# A helical minibinder against a DUF6950 protein

The starting design is a 63-residue minibinder with three helices, and its target is a DUF6950 domain-containing protein from an unclassified Caudoviricetes virus. All structures and binding changes described here are computational predictions, not experimental observations.

Target sequence: MNYINILEKYNFQELEYGKNDCNIQFLECFEPNIYKEILGRYKTELGGARKAKQLCGYMSIKELVLDNPNIYKPIDVNFVRYGDFFVNNHHIAICLGDKTFAYVDGHFRVVDTKIFTDDVKFKPYRKDI

Starting design: MTEKEKKEALEYLADMRGYFKEVFGFTGTPQEIAAFGDEKSHILSEQGLKTLELVKQYLKENQ

The predicted pose of the binder on its target:
Amino acid sequence: MNYINILEKYNFQELEYGKNDCNIQFLECFEPNIYKEILGRYKTELGGARKAKQLCGYMSIKELVLDNPNIYKPIDVNFVRYGDFFVNNHHIAICLGDKTFAYVDGHFRVVDTKIFTDDVKFKPYRKDI
Amino acid sequence: MTEKEKKEALEYLADMRGYFKEVFGFTGTPQEIAAFGDEKSHILSEQGLKTLELVKQYLKENQ
Repeated sequence: MNYINILEKYNFQELEYGKNDCNIQFLECFEPNIYKEILGRYKTELGGARKAKQLCGYMSIKELVLDNPNIYKPIDVNFVRYGDFFVNNHHIAICLGDKTFAYVDGHFRVVDTKIFTDDVKFKPYRKDI
Repeated sequence: MTEKEKKEALEYLADMRGYFKEVFGFTGTPQEIAAFGDEKSHILSEQGLKTLELVKQYLKENQ
């Protein structure tokens, strides 16, 4: 999967729940069937949680990831690679190698992956096919 | 309040109403829902907290 090509349209864009937020970006990369059903269907973070629960049974990406350990595997921070992702209580950041795509200072953009591997609150995962 | 702000406040109020009912079993008047949002402010996003202030302003101006 070419995550860079998918994420390019979100680059330098402001947050807009339901159209350009870290949940929409994650779903487009990793759960495209859910992405297609939820895109444009909410305008707030609470509305998104409600809609996600209705569509897939989970209110958050964190809940989805943690409840499906046979699909989403925890990764040792020393072995994080392109296509892995970081999750904390509120945010998701998608690893593109030395850079990670994340919400920083009001916009979605690439930043140094070390920011996330050094932050104990962000846990890395990998989607196992 | 601008018309855009009123629309944002009403949309967020509706989302709070549904979320609080589904997650906490809480229902109430718009004023009670906004107060519950303050009580549960730790679960709201930073933008949600700003919009909650718009909700409170709307309710004050229309009561």

Binder helix 1 lies along a target helix and the loop leading into it. Its Tyr12, Met16 and Tyr19 gather around target Leu46, while Asp15 hydrogen-bonds to target Thr44. On either side, binder Glu11 and Glu22 form salt bridges with target Lys43 and Arg50, respectively. The binder loop before helix 3 adds Leu44, against target Leu46, and Ser45, hydrogen-bonded to target Tyr17 and Glu45.

## The face of helix 1

The first candidate combines M16L with Q31K and ranks far below the starting design. Met16 had rested against target Leu46, whereas Gln31, in helix 2, had no lasting target contact. The candidate cannot be placed reliably on the target. Branched leucine may fit less well than flexible methionine, although an indirect effect of Lys31 is possible.

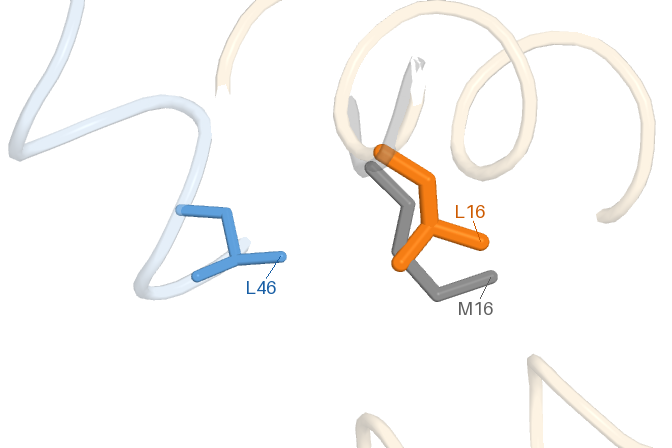
M16L beside target Leu46, with the old side chain in gray, the new one in orange and target residues in blue, as in all the close-ups. The close-ups each come from a single predicted structure, whose polar contacts are dashed; only those that persist from model to model count as bonds in the text.

With G18D and Y19F, predicted binding is weaker. Asp18 reaches target Arg50, which glycine only grazed, and Phe19 keeps the tyrosine's contacts with target Leu46, Ala49 and Arg50 while adding Met59. Farther back along the helix, however, Glu11 loses its salt bridge to target Lys43. Gains at one end may come at the other's expense.

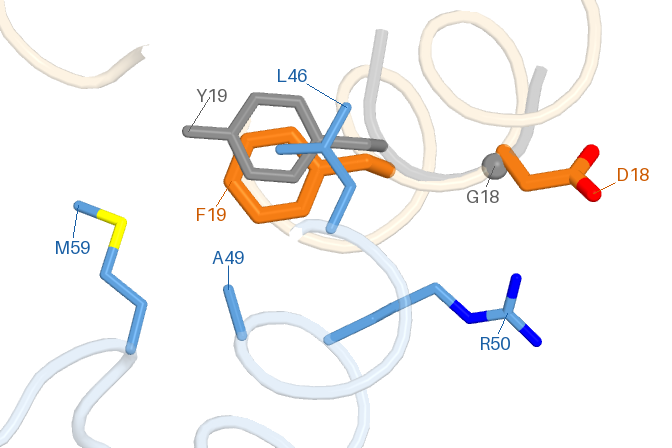
Y19F and G18D with target Leu46, Ala49, Arg50 and Met59.

The pair A14L and F24Y also ranks lower. Neither helix 1 position engages the target much: residue 14 only brushes target Arg50, and residue 24 has no steady partner before or after. Binder Asp15 gains a salt bridge to Arg50, but Glu11 parts from target Lys43 and Tyr12 from target Glu45, suggesting an indirect shift in fit.

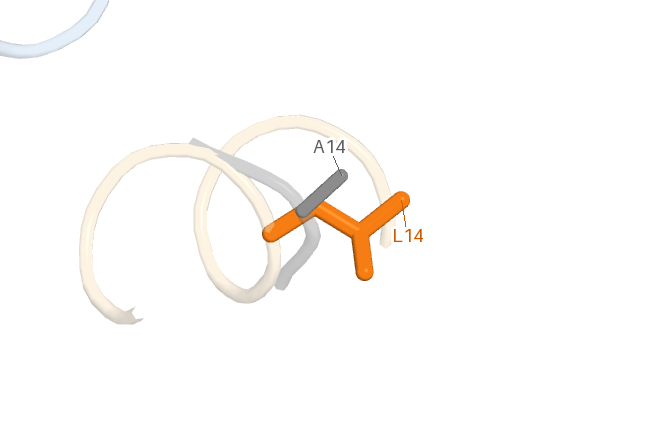
A14L, with no target residue near enough to be drawn.

## The Arg50 side and the loop into helix 3

Together, G18L and Q47E improve the modelled interface. Leu18 supplies a nonpolar surface against target Arg50, whose long side chain can accommodate such packing. In helix 3, Glu47 exchanges glutamine's contact with target Tyr17 for contacts with Leu15 and Tyr103. The binder loop also meets target His90, through a backbone hydrogen bond from Leu44 and contact from Ser45, though Tyr12 leaves target Glu45. Either substitution could be responsible, and both are carried forward in the best design so far.

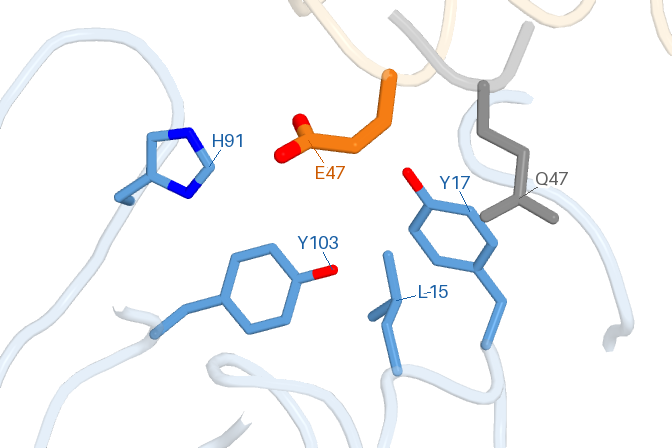
Q47E among target Leu15, Tyr17, His91 and Tyr103.

Introducing L44F and S45M makes predicted binding much weaker. In this loop, Leu44 had touched target Leu46, and Ser45 had hydrogen-bonded to target Glu45. No dependable binding arrangement emerges. Both replacements are larger and methionine lacks a hydroxyl, so crowding or lost hydrogen bonding could contribute.

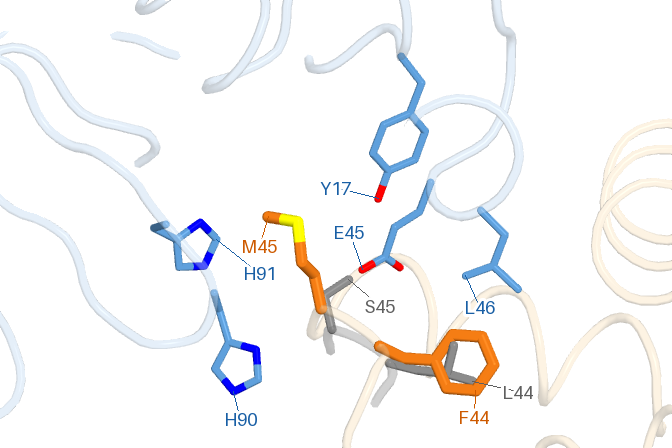
S45M and L44F near target Tyr17, Glu45, Leu46, His90 and His91.

A candidate carrying Y12L and L44E ranks far lower. The original residues approached target Leu46 from helix 1 and the loop, respectively, and the new complex is too uncertain to interpret. Removing a ring while putting a charge beside that leucine plausibly spoils its nonpolar surroundings.

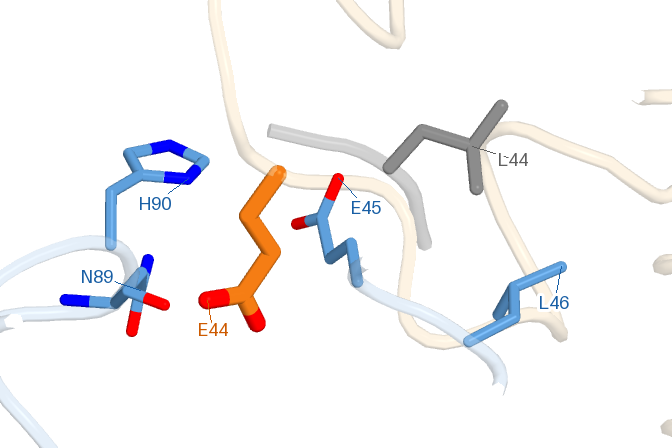
L44E near target Glu45, Leu46, Asn89 and His90.

Y19L with E22G is expected to reduce affinity greatly. Tyr19 had spanned target Leu46, Ala49, Arg50 and Met59, and Glu22 had paired with Arg50. The binder's position becomes uncertain. Leucine offers less surface than the ring, while glycine removes the charge and tends to destabilize a helix.

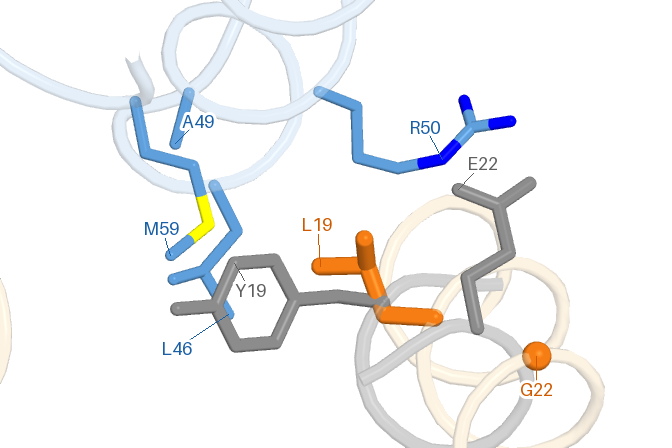
Y19L and E22G laid onto the earlier design's pose, with target Leu46, Ala49, Arg50 and Met59.

The modelled interface deteriorates sharply with L44Q and S45Q, leaving no trustworthy placement. Glutamine is a polar substitute for the leucine that met target Leu46, and it may be too long to reproduce serine's hydrogen bond to target Glu45.

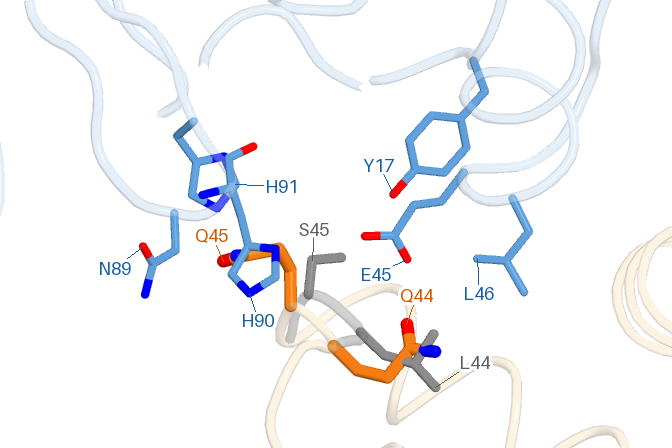
S45Q and L44Q laid onto the earlier design's pose, near target Glu45, Leu46 and His90.

For L18W and L44M, the ranking is again far lower. The leucines had contacted target Arg50 and Leu46, respectively, and their replacements give no credible complex. Both remain hydrophobic, which suggests that size or shape matters at one or both sites.

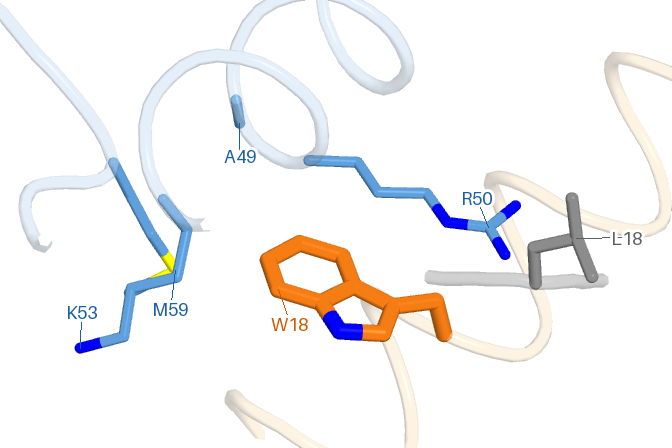
L18W near target Ala49, Arg50, Lys53 and Met59.

## The Lys43 side and the loop

With E11D and Y12F in helix 1, predicted binding is stronger. Glu11 had merely touched target Lys43 in the best design so far, whereas the shorter Asp11 forms a salt bridge with it. Phe12 keeps the ring's contacts with target Thr44 and Leu46. The tyrosine's hydrogen bond to target Glu45 had already gone, so losing the hydroxyl probably costs little. Both substitutions are kept, though their contributions cannot be separated.

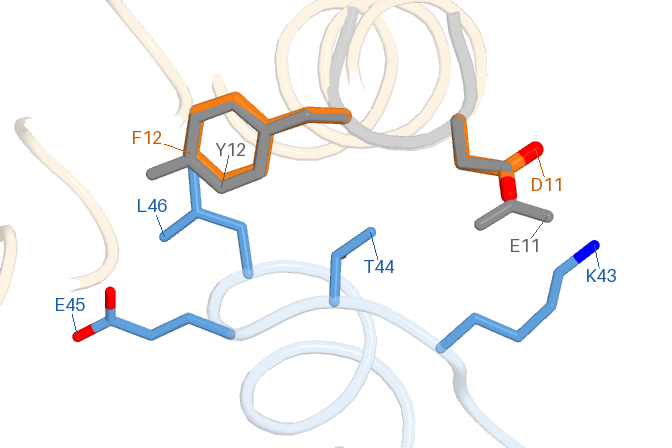
Y12F and E11D beside target Lys43, Thr44, Glu45 and Leu46.

The next candidate, D11E with L44I, ranks lower. Glu11 preserves the salt bridge to target Lys43, but Ile44 loses both the contact with target Leu46 and the backbone hydrogen bond to His90. This points tentatively to the loop, where isoleucine's branch next to the backbone may fit poorly.

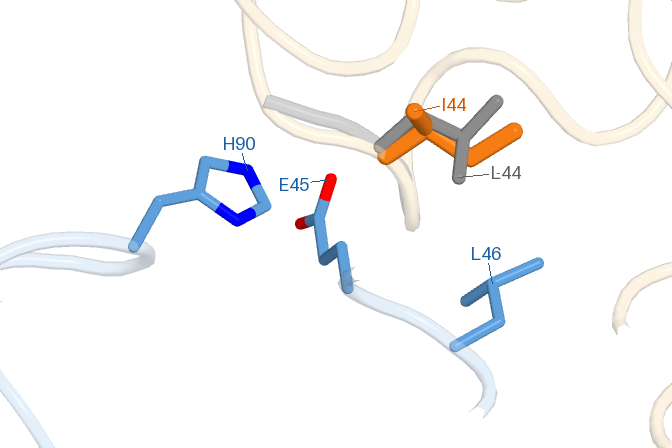
L44I with target Glu45, Leu46 and His90.

Combining D11L and S45H is expected to reduce affinity substantially. Uncharged Leu11 gives up the salt bridge and scarcely reaches target Lys43. His45 meets target His90, His91 and Tyr103, but retains only the backbone hydrogen bond to Glu45. Binder Glu46 and Glu47 gain hydrogen bonds to target His91 and Tyr103, respectively, yet these apparently do not compensate.

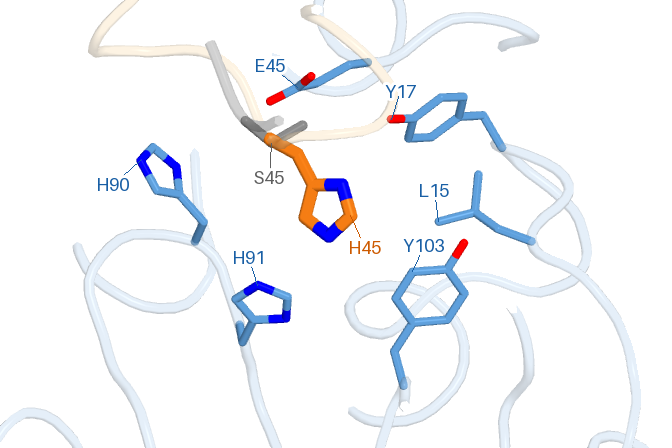
S45H among target Leu15, Tyr17, Glu45, His90, His91 and Tyr103.

L44Q paired with E47Y ranks far lower and cannot be positioned with confidence. The loop again receives a polar side chain beside target Leu46, while a bulky ring replaces the glutamate that lay against target Leu15 and Tyr103. Either could disturb this edge of the interface.

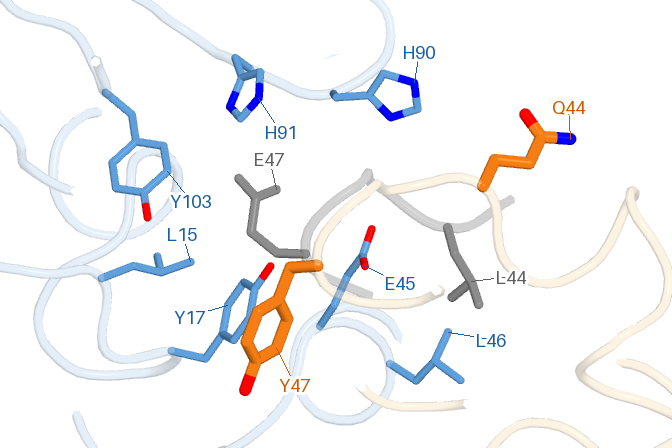
E47Y and L44Q near target Leu15, Leu46, His90 and Tyr103.

## Along helix 1 and the end of helix 2

Predicted binding is far weaker with L18I and E22T. Both original residues engaged target Arg50, and the resulting complex is unresolved. Threonine cannot form glutamate's salt bridge, and both replacements branch near the backbone, which is less favorable in a helix.

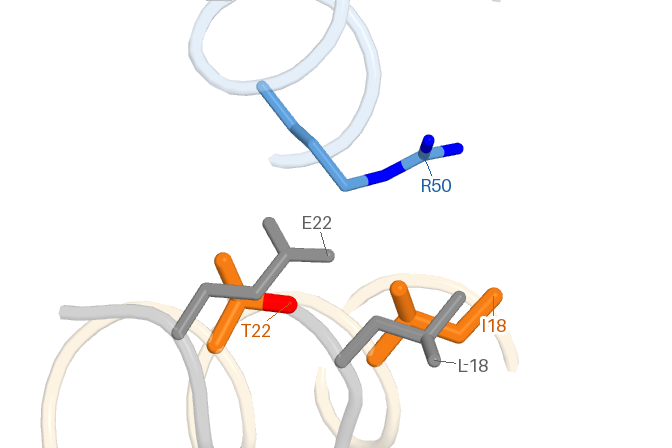
L18I and E22T beside target Arg50.

The combination of D11E and L18F ranks far lower, with no reliable binding geometry. Asp11 had paired with target Lys43, and Leu18 had leaned on Arg50. Glutamate at position 11 formed that salt bridge in other designs, so the larger ring at position 18 is the likelier, though unproven, cause.

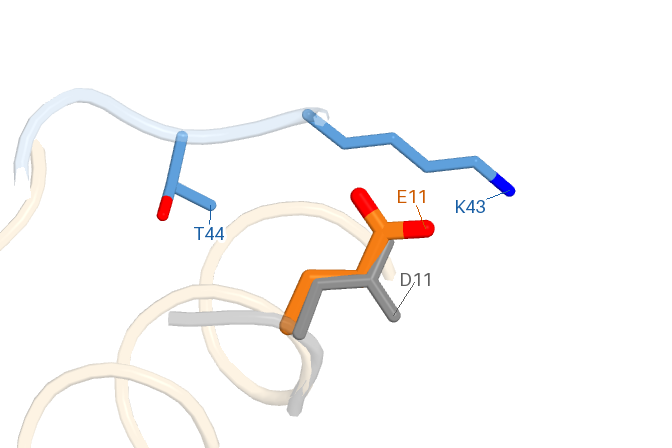
D11E near target Lys43 and Thr44.

F20L and I43T cause a marked deterioration of the modelled interface. Phe20 in helix 1 and Ile43 in helix 2 had only skimmed target Leu46, and neither replacement keeps that contact. Such small losses hardly explain the outcome; these residues may also support the binder's own fold.

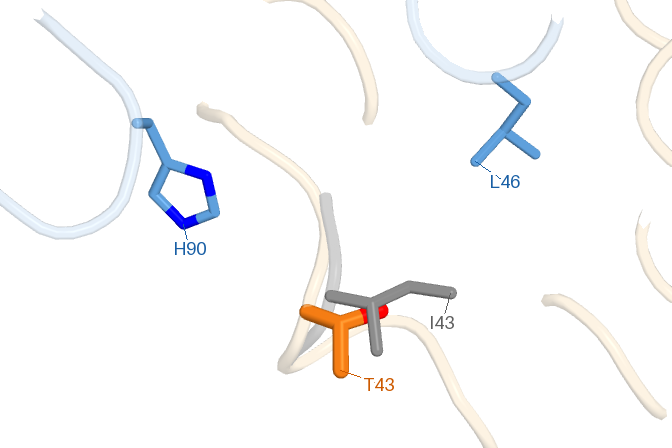
I43T near target Leu46 and His90.

With E22D and V23I, predicted binding is weaker. Asp22 keeps the salt bridge to target Arg50 and adds a hydrogen bond to Gln54, while Ile23 loses valine's faint contact with target Met59. The contacts offer no clear explanation, although aspartate suits a helix less well than glutamate.

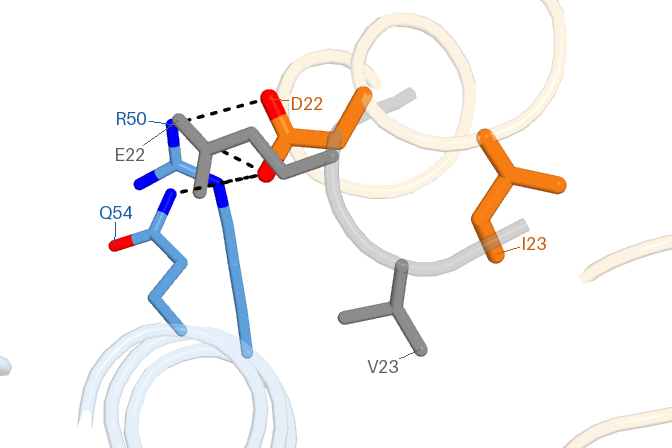
E22D and V23I with target Arg50 and Gln54, the old binder laid onto the new pose.

The candidate with F12Y and D15E ranks far lower, and its placement is uncertain. Phe12 had contacted target Thr44 and Leu46, while Asp15 had hydrogen-bonded to Thr44 and lain against Leu46 and Gly47. Tyrosine was accommodated at position 12 earlier, so the longer glutamate, perhaps too large for this close approach, is the more likely cause.

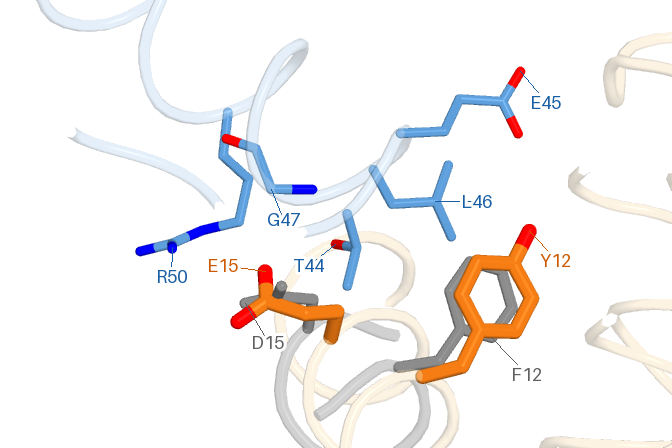
D15E and F12Y with target Thr44, Glu45, Leu46, Gly47 and Arg50.

## What the target favors

The best design overall carries E11D, Y12F, G18L and Q47E. It ranks far above the starting design, and its interface is predicted with confidence.

Final design: MTEKEKKEALDFLADMRLYFKEVFGFTGTPQEIAAFGDEKSHILSEEGLKTLELVKQYLKENQ

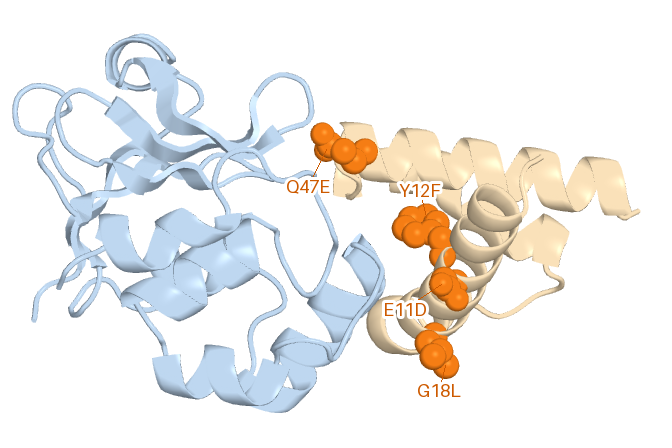
The final complex, with the target in pale blue, the binder in pale orange and the side chains that differ from the start as orange spheres.

Because substitutions came in pairs, preferences at single positions remain inferences. The predictions favor a nonpolar surround for target Leu46, built from aromatic rings at binder positions 12 and 19 and leucine at 44, with Met16 retained. They favor acidic residues on either side: Asp11 for target Lys43 and Glu22 for target Arg50, with Leu18 alongside that arginine. Short polar side chains suit the close hydrogen bonds, Asp15 to target Thr44 and Ser45 to target Glu45, while Glu47 fits against target Leu15 and Tyr103.

The same predictions argue against enlarging positions 15 and 45, placing rings at 18, removing the charges at 11 and 22, or shrinking Phe20 and Ile43 together. Above all, they favor keeping Leu44, since every candidate that replaces it ranks lower, even when the replacement is hydrophobic.